User: A tryptophan sits on a helix of my target, the YgjP-like metallopeptidase domain-containing protein from bacterium 1XD42-8. How does this 68-residue minibinder meet it?

Target: MQINLSGNKYTVEKKPNRIVLTAPEGATTEGKEQALTEWYRTELKRVLKPVFDDCKTRTGIDAEEVRIKKMKTRWGTCNIEKRRIWVNLQLVKKPPECLEYIIIHELVHLIESTHTNRFSALVEEHCPTWKDAKKLLTELPLDYIEKGDIFGDEE

Starting binder: QYYDYDWVKLVIYTDKNGKKNFVEVYKDKDGKEKIMFYPDDDEDDGLNMKDYDDLSEEEKKKVLEILQ

The two are predicted to dock like this:
């Protein structure tokens, strides 16, 4: 039997003013939602790589890795012993300066573990727009994405 | 800039074994078409993506089949 691509395929395409999801026949709402989650995860990874490298260069603070996790109560976290930072998946829905701020914030934790005056000074030095980013992060997570997400079944 | 492209296409393919494969096609800042492969998502993922040119020959064949 010759079955080439007999599995399930979703396609997500970003166009200038919309996102188009192409789902297989019979796709459930849950399947479509998971595909969009994977789209956002992949998009965040693509954006995160250059931003993380840039933040390391600008701060001079080295971290072993950055990972993505969906979090309910925080935008990022840092494991100082492993020199690993985590960023929230929902940052993909926020303006790019929010991601930059969170990365710098977590990198600074590698040299100043608590939120001291020195911590704040270091964040300000490396991310002078931090107040604007923090304000955006206290708003509803979808304020950035108000353009229509178009879910299309293509034939 | 270096992380924001005008056009991106992602194909999410789940094979018969339930393994997900993520293949992204985009144009870089020079207008050259690029293909990025993201390995199976079985844990909290780090930056584990691979450029097509760095893939093994088997991985390249799989990616091209997925993109058809």
């Amino acid at each position: 039997m010759q079955i080439n691509l007999s599995g399930n395929k979703y396609t997500v395409e970003k166009k200038p003013n919309r996102i188009v999801l192409t789902a297989p026949e019979g796709a459930t709402t849950e399947g479509k939602e998971q595909a969009l989650t994977e789209w956002y995860r992949t998009e965040l990874k693509r954006v995160l790589k250059p931003v993380f490298d840039d933040c390391k260069t600008r701060t001079g603070i080295d971290a072993e890795e950055v990972r993505i996790k969906k979090m309910k109560t925080r935008w990022g976290t840092c494991n100082i012993e492993k020199r690993r930072i985590w960023v929230n998946l929902q940052l993909v829905k926020k303006p790019p300066e929010c991601l930059e701020y969170i990365i710098i914030h977590e990198l600074v934790h590698l040299i100043e573990s608590t939120h001291t005056n020195r911590f704040s000074a270091l964040v300000e030095e490396h991310c002078p727009t931090w107040k604007d980013a923090k304000k955006l992060l206290t708003e509803l997570p979808l304020d950035y994405i108000e353009k229509g997400d178009i879910f299309g079944d293509e034939e | 800039q270096y992380y924001d492209y005008d056009w991106v296409k992602l194909v999410i393919y789940t094979d018969k074994n339930g393994k997900k494969n993520f293949v992204e096609v985009y144009k870089d800042k020079d207008g050259k078409e690029k293909i990025m492969f993201y390995p199976d998502d079985d844990e909290d993922d780090g930056l584990n993506m691979k450029d097509y040119d760095d893939l093994s020959e088997e991985e390249k064949k799989k990616v091209l089949e997925i993109l058809q």

Advisor: That is target Trp39. The binder's first strand pairs with the neighbouring target strand and lays side chains against the helix, while a binder loop reaches target Val66 and Ile68. All structures and binding effects here are predictions from modelled interfaces, not measurements.

User: Binder Leu10 packs against target Trp39 and Thr42, and its backbone bonds to target Val12. What does Leu10→Asn do?

Advisor: It comes out far behind the starting design in the prediction, with no reliable pose. A small polar amide probably cannot replace leucine's close hydrophobic fit.

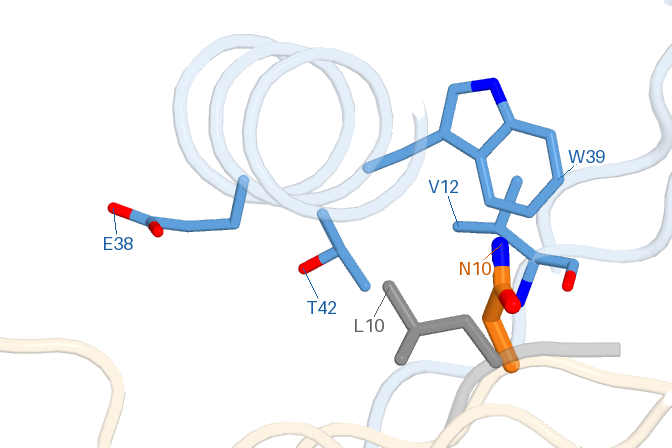
Leu10→Asn overlaid on the earlier pose near target Val12, Trp39 and Thr42, with the old side chain gray, the new orange and target residues blue. The close-ups each come from a single predicted structure, whose polar contacts are dashed; some don't hold up in repeat predictions, and the text doesn't count them.

User: Next is Val11→Thr + Lys20→Arg + Asp28→Thr. The valine rests on target Lys9, the lysine grazes target Gln34 and Glu38, and the aspartate has no steady partner.

Advisor: This mutant comes out ahead in the prediction and becomes the incumbent, the design to build on and beat. Binder Thr11 touches target Lys9 and Thr11, Arg20 forms a salt bridge with target Glu38, and Thr28 remains unengaged. The bridge plausibly helps, but no replacement is isolated.

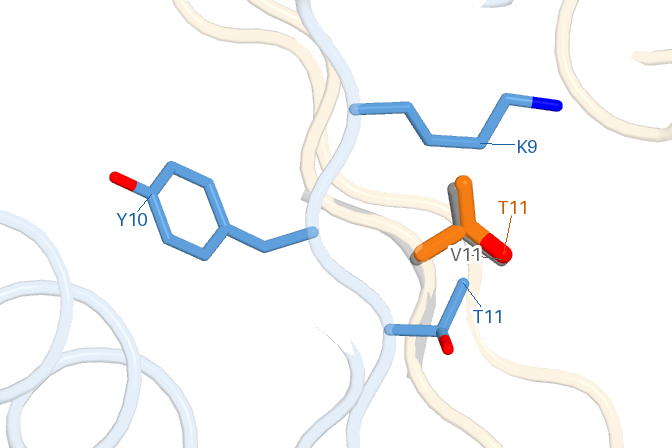
Val11→Thr beside target Lys9, Tyr10 and Thr11.

User: And Lys16→Arg + Glu43→Lys + Asp44→Leu? Lys16 has no regular contact, Glu43 pairs with target Arg67, and Asp44 makes a backbone bond to target Lys45.

Advisor: The prediction puts it far behind, without a trustworthy pose. Making an acidic loop more positive may suit this basic patch poorly.

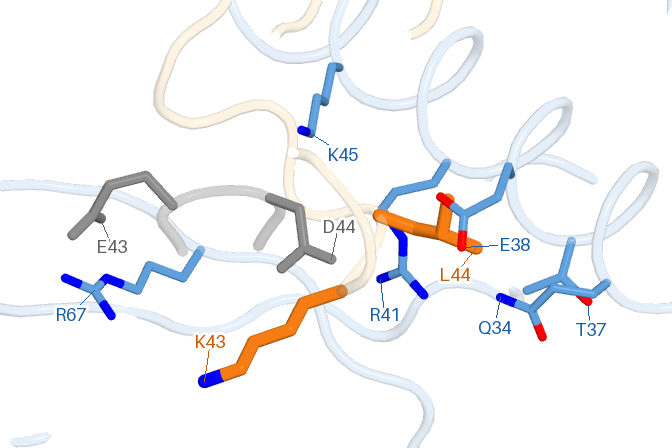
Glu43→Lys + Asp44→Leu overlaid near target Arg41, Lys45 and Arg67.

User: Binder Glu24 forms a salt bridge with target Arg46 but lies near the like charge of target Glu43. How about Glu24→Asn?

Advisor: It comes out behind in the prediction. Asparagine touches target Thr42 and loses the bridge, suggesting that the attraction outweighs the repulsion.

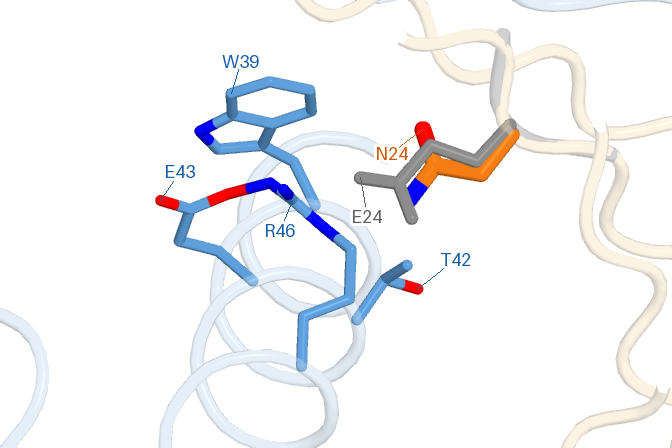
Glu24→Asn with target Thr42, Glu43 and Arg46.

User: What about Val8→Trp + Leu10→Gln + Tyr38→Asn? Val8 touches target Lys14 and Trp39, Leu10 target Trp39 and Thr42, and Tyr38 target Thr42 and Lys45.

Advisor: Far behind in the prediction, and no dependable pose emerges. Another polar residue at position 10 is suspect, though the bulky tryptophan or missing tyrosine ring could contribute.

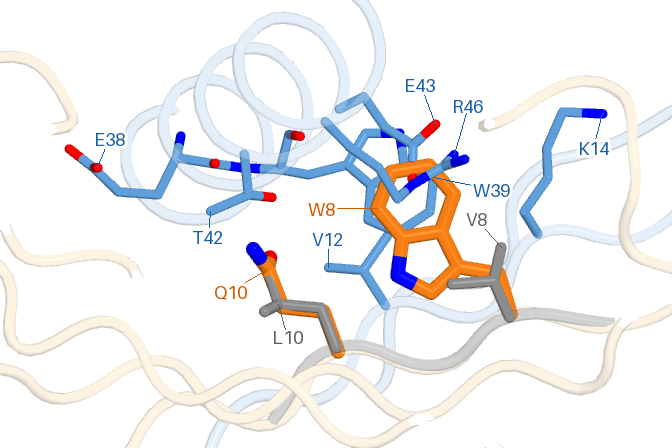
Val8→Trp + Leu10→Gln overlaid near target Lys14, Trp39 and Thr42.

User: Glu65, on the binder's helix, only brushes target Ile3 and Leu5. Does Glu65→Phe matter?

Advisor: It comes out about level in the prediction, so the incumbent stays. The ring finds no lasting contact; nearby hydrophobic residues do not guarantee packing.

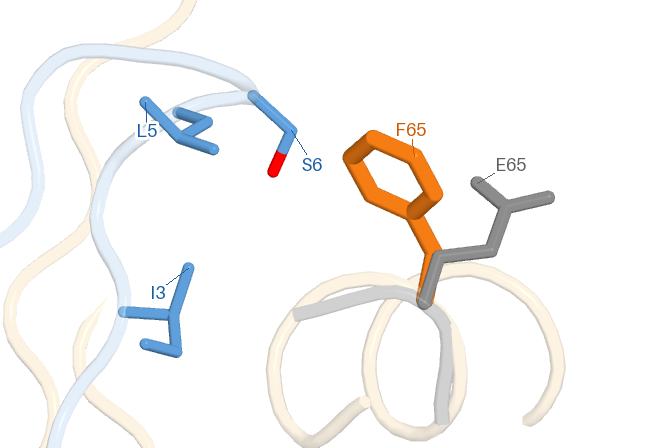
Glu65→Phe near target Ile3, Leu5 and Ser6.

User: Then Glu65→Gln + Ile66→Met? Beside that glancing glutamate, Ile66 packs against target Leu5 and makes a backbone bond to target Lys9.

Advisor: The pair lands far behind in the prediction. Neither new residue holds a contact, and binder Thr14 loses its backbone bond with target Asn8. Since position 65 tolerates phenylalanine, losing isoleucine is the likelier cause.

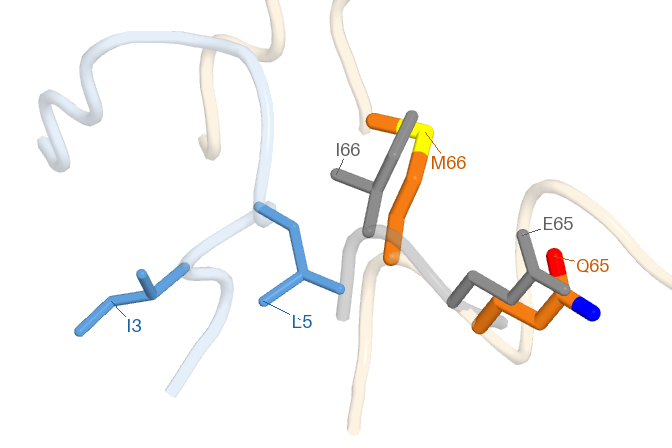
Glu65→Gln + Ile66→Met near target Ile3 and Leu5.

User: Consider Arg20→Leu + Glu43→Met + Met49→His. The first two old residues pair with target Glu38 and Arg67 respectively, and Met49 lies against target Lys45 and Lys49.

Advisor: In the prediction it falls far behind and cannot be placed with confidence. Two salt-bridging side chains disappear together, which may matter, but the histidine could also be responsible.

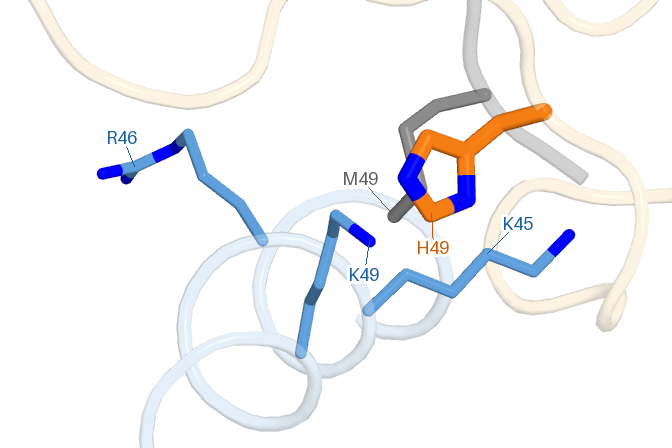
Met49→His overlaid near target Lys45, Arg46 and Lys49.

User: How does Asp45→Glu + Asn48→Tyr fare? Asp45 pairs with target Arg67, touches target Trp86 and bonds to the backbone of target Ile68. Asn48 hydrogen-bonds to target Lys45.

Advisor: It comes out far behind in the prediction. Glutamate hardly reaches target Arg67 and tyrosine has no stable partner. This loop seems to depend on side-chain length as well as charge.

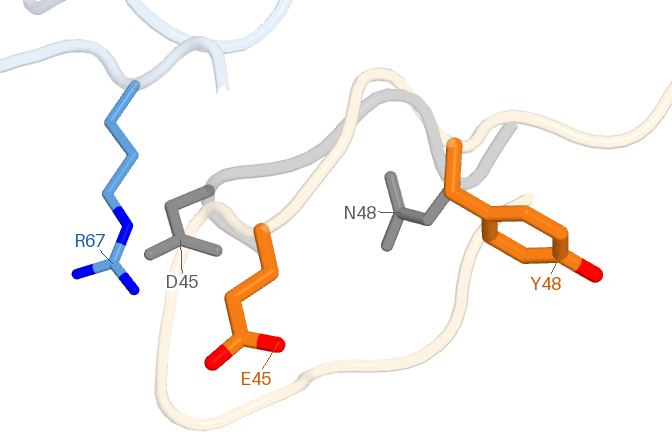
Asp45→Glu + Asn48→Tyr near target Arg67.

User: In the same loop, binder Glu43 has its salt bridge to target Arg67. What happens with Glu43→Pro?

Advisor: The prediction puts it ahead, making it the incumbent. Pro43's backbone accepts a hydrogen bond from target Lys45, and the loop's contacts shift. Binder Asp42 now pairs with target Arg67, while Asp44 pairs with target Arg41 and bonds to Ile68's backbone. Proline may favor this arrangement by restricting the backbone, as lysine and methionine would not.

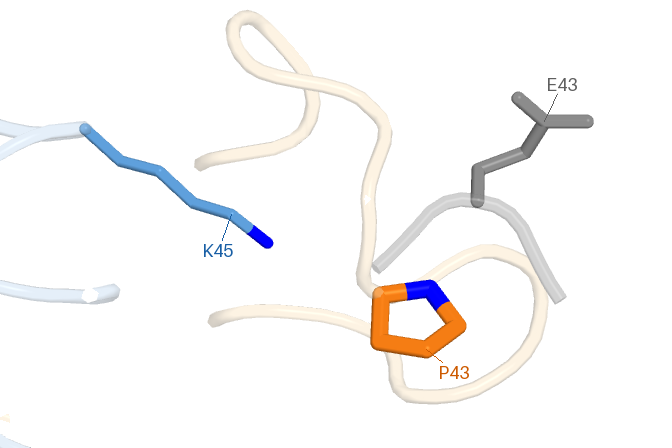
Glu43→Pro beside target Lys45.

User: And Leu10→Ile + Arg20→Phe? Leu10 still sits on target Trp39 and Thr42, and Arg20 pairs with target Glu38.

Advisor: This mutant trails far behind in the prediction, lacking a credible pose. Isoleucine branches nearer the backbone and may fit poorly, while phenylalanine cannot form a salt bridge. Either could explain it.

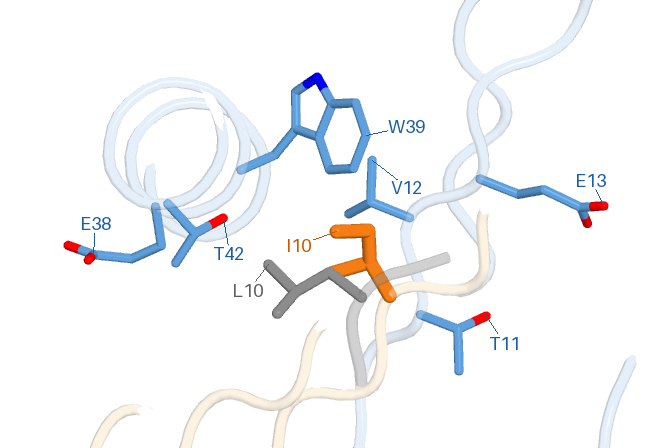
Leu10→Ile overlaid near target Val12, Trp39 and Thr42.

User: What of Leu10→Tyr + Tyr38→Phe, with the leucine on target Trp39 and Thr42 and the tyrosine on target Thr42 and Lys45?

Advisor: It comes out far behind in the prediction. Both new rings keep those contacts, and binder Tyr10 adds target Val12 and Glu38. However, binder Trp7 loses target Glu13 and Val8 loses target Trp39. The larger residue may displace its strand neighbours, though the hydroxyl lost at position 38 could also count.

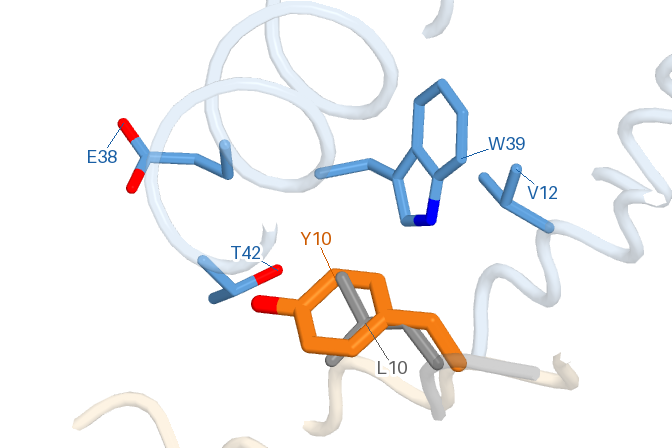
Leu10→Tyr among target Val12, Glu38, Trp39 and Thr42.

User: Next is Val8→Thr + Gly46→Pro + Leu47→Asn. Val8 touches target Trp39 and bonds to Lys14's backbone, Gly46 bonds to target Val66's backbone, and Leu47 packs against target Lys49, Phe52 and Val66.

Advisor: Far behind is where the prediction leaves it, with its placement uncertain. Proline has no backbone NH to donate and asparagine is a poor match for hydrophobic partners, so I suspect the loop replacements.

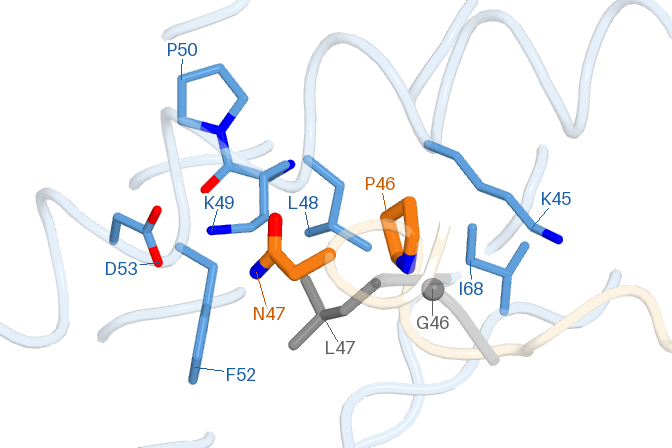
Gly46→Pro + Leu47→Asn overlaid near target Lys45, Lys49 and Phe52.

User: And Lys9→Glu + Thr14→Tyr + Gly46→Leu? Binder Lys9 lies against target Thr11 and Glu13, while Thr14 and Gly46 make backbone bonds with target Asn8 and Val66 respectively.

Advisor: It finishes far behind in the prediction, with no convincing pose. The new glutamate may repel target Glu13, or position 46 may lack room for a side chain. Their effects cannot be separated.

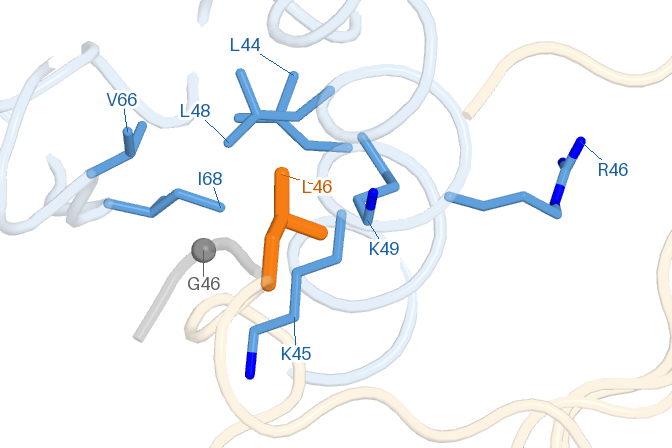
Gly46→Leu overlaid near target Lys45, Val66 and Ile68.

User: How about Val8→Ser + Tyr26→Met? Val8 has its contacts with target Lys14 and Trp39, and Tyr26 leans on target Arg46.

Advisor: This pair comes out ahead in the prediction and becomes the incumbent. Ser8 keeps the backbone bond but no longer packs on the tryptophan, Met26 still touches the arginine, and binder Tyr13 gains a hydrogen bond to target Gly7's backbone. These contacts do not clearly explain the improvement.

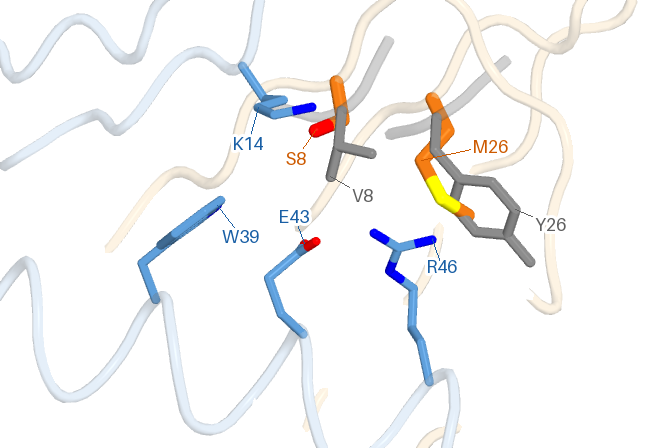
Val8→Ser + Tyr26→Met with target Lys14, Trp39 and Arg46.

User: What about Thr11→Ile + Glu24→Ala? Binder Thr11 touches target Lys9 and Thr11, and Glu24 pairs with target Arg46.

Advisor: The prediction places it far behind, in a different pose. Ile11 meets target Arg18 and Val20, and Ala24 has no steady partner. As with asparagine, losing the salt bridge probably hurts, though isoleucine may encourage the move.

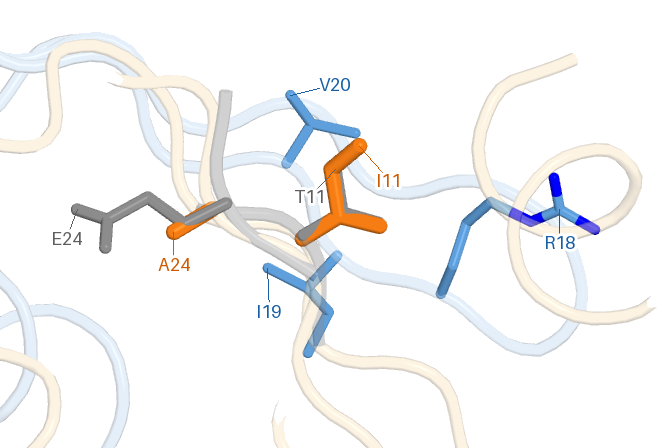
Thr11→Ile + Glu24→Ala with target Arg18, Ile19 and Val20.

User: And Tyr2→His + Phe22→Tyr + Met49→Ser? Tyr2 covers target Val47, Pro50 and Val51, Phe22 touches target Glu38, and Met49 now rests on target Arg46.

Advisor: It comes out far behind in the prediction, with no secure pose. Each replacement is more polar, so weakened packing is a plausible cause.

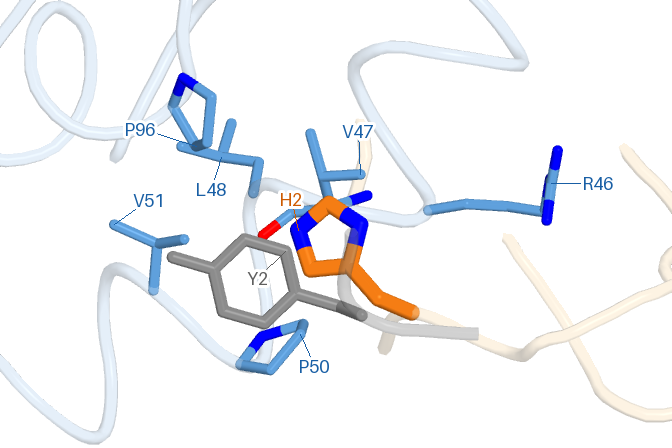
Tyr2→His overlaid near target Val47, Pro50 and Val51.

User: Which design is best overall?

Advisor: The incumbent carrying Val8→Ser + Val11→Thr + Lys20→Arg + Tyr26→Met + Asp28→Thr + Glu43→Pro. It comes out far ahead of the start in the prediction, with a confidently modelled interface.

Final binder: QYYDYDWSKLTIYTDKNGKRNFVEVMKTKDGKEKIMFYPDDDPDDGLNMKDYDDLSEEEKKKVLEILQ

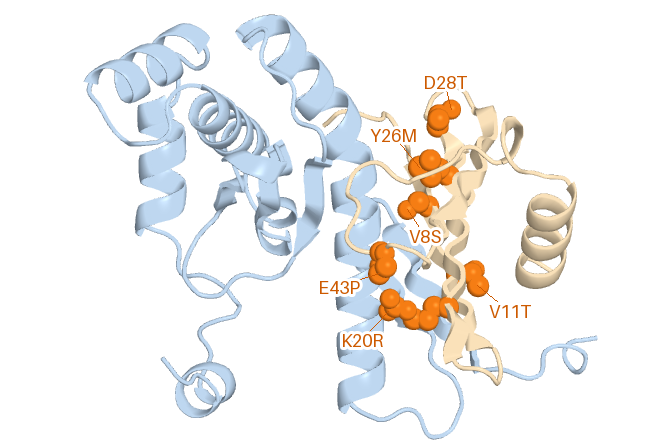
The whole final complex, with the target pale blue, the binder pale orange and side chains differing from the start as orange spheres.

User: So what does this target want from a binder?

Advisor: The predictions favor a strand whose positions 8, 10, 12 and 14 pair with the target's backbone, with leucine at 10 against target Trp39 and Thr42. Serine serves at 8. They favor matched charges along the target helix: binder Glu24 for target Arg46 and, less certainly, Arg20 for target Glu38.

In the binder's loop, they favor Pro43 between aspartates that reach target Arg67 and Arg41, then Gly46 against target Val66 and Leu47 against target Phe52. Binder Tyr2, Tyr38 and Ile66 look worth keeping, although each changes only alongside other replacements.

The predictions argue against polar or reshaped side chains at 10 and against neutralizing 24. On the evidence of combined mutants, they also discourage making the loop more positive, lengthening Asp45 or replacing Gly46.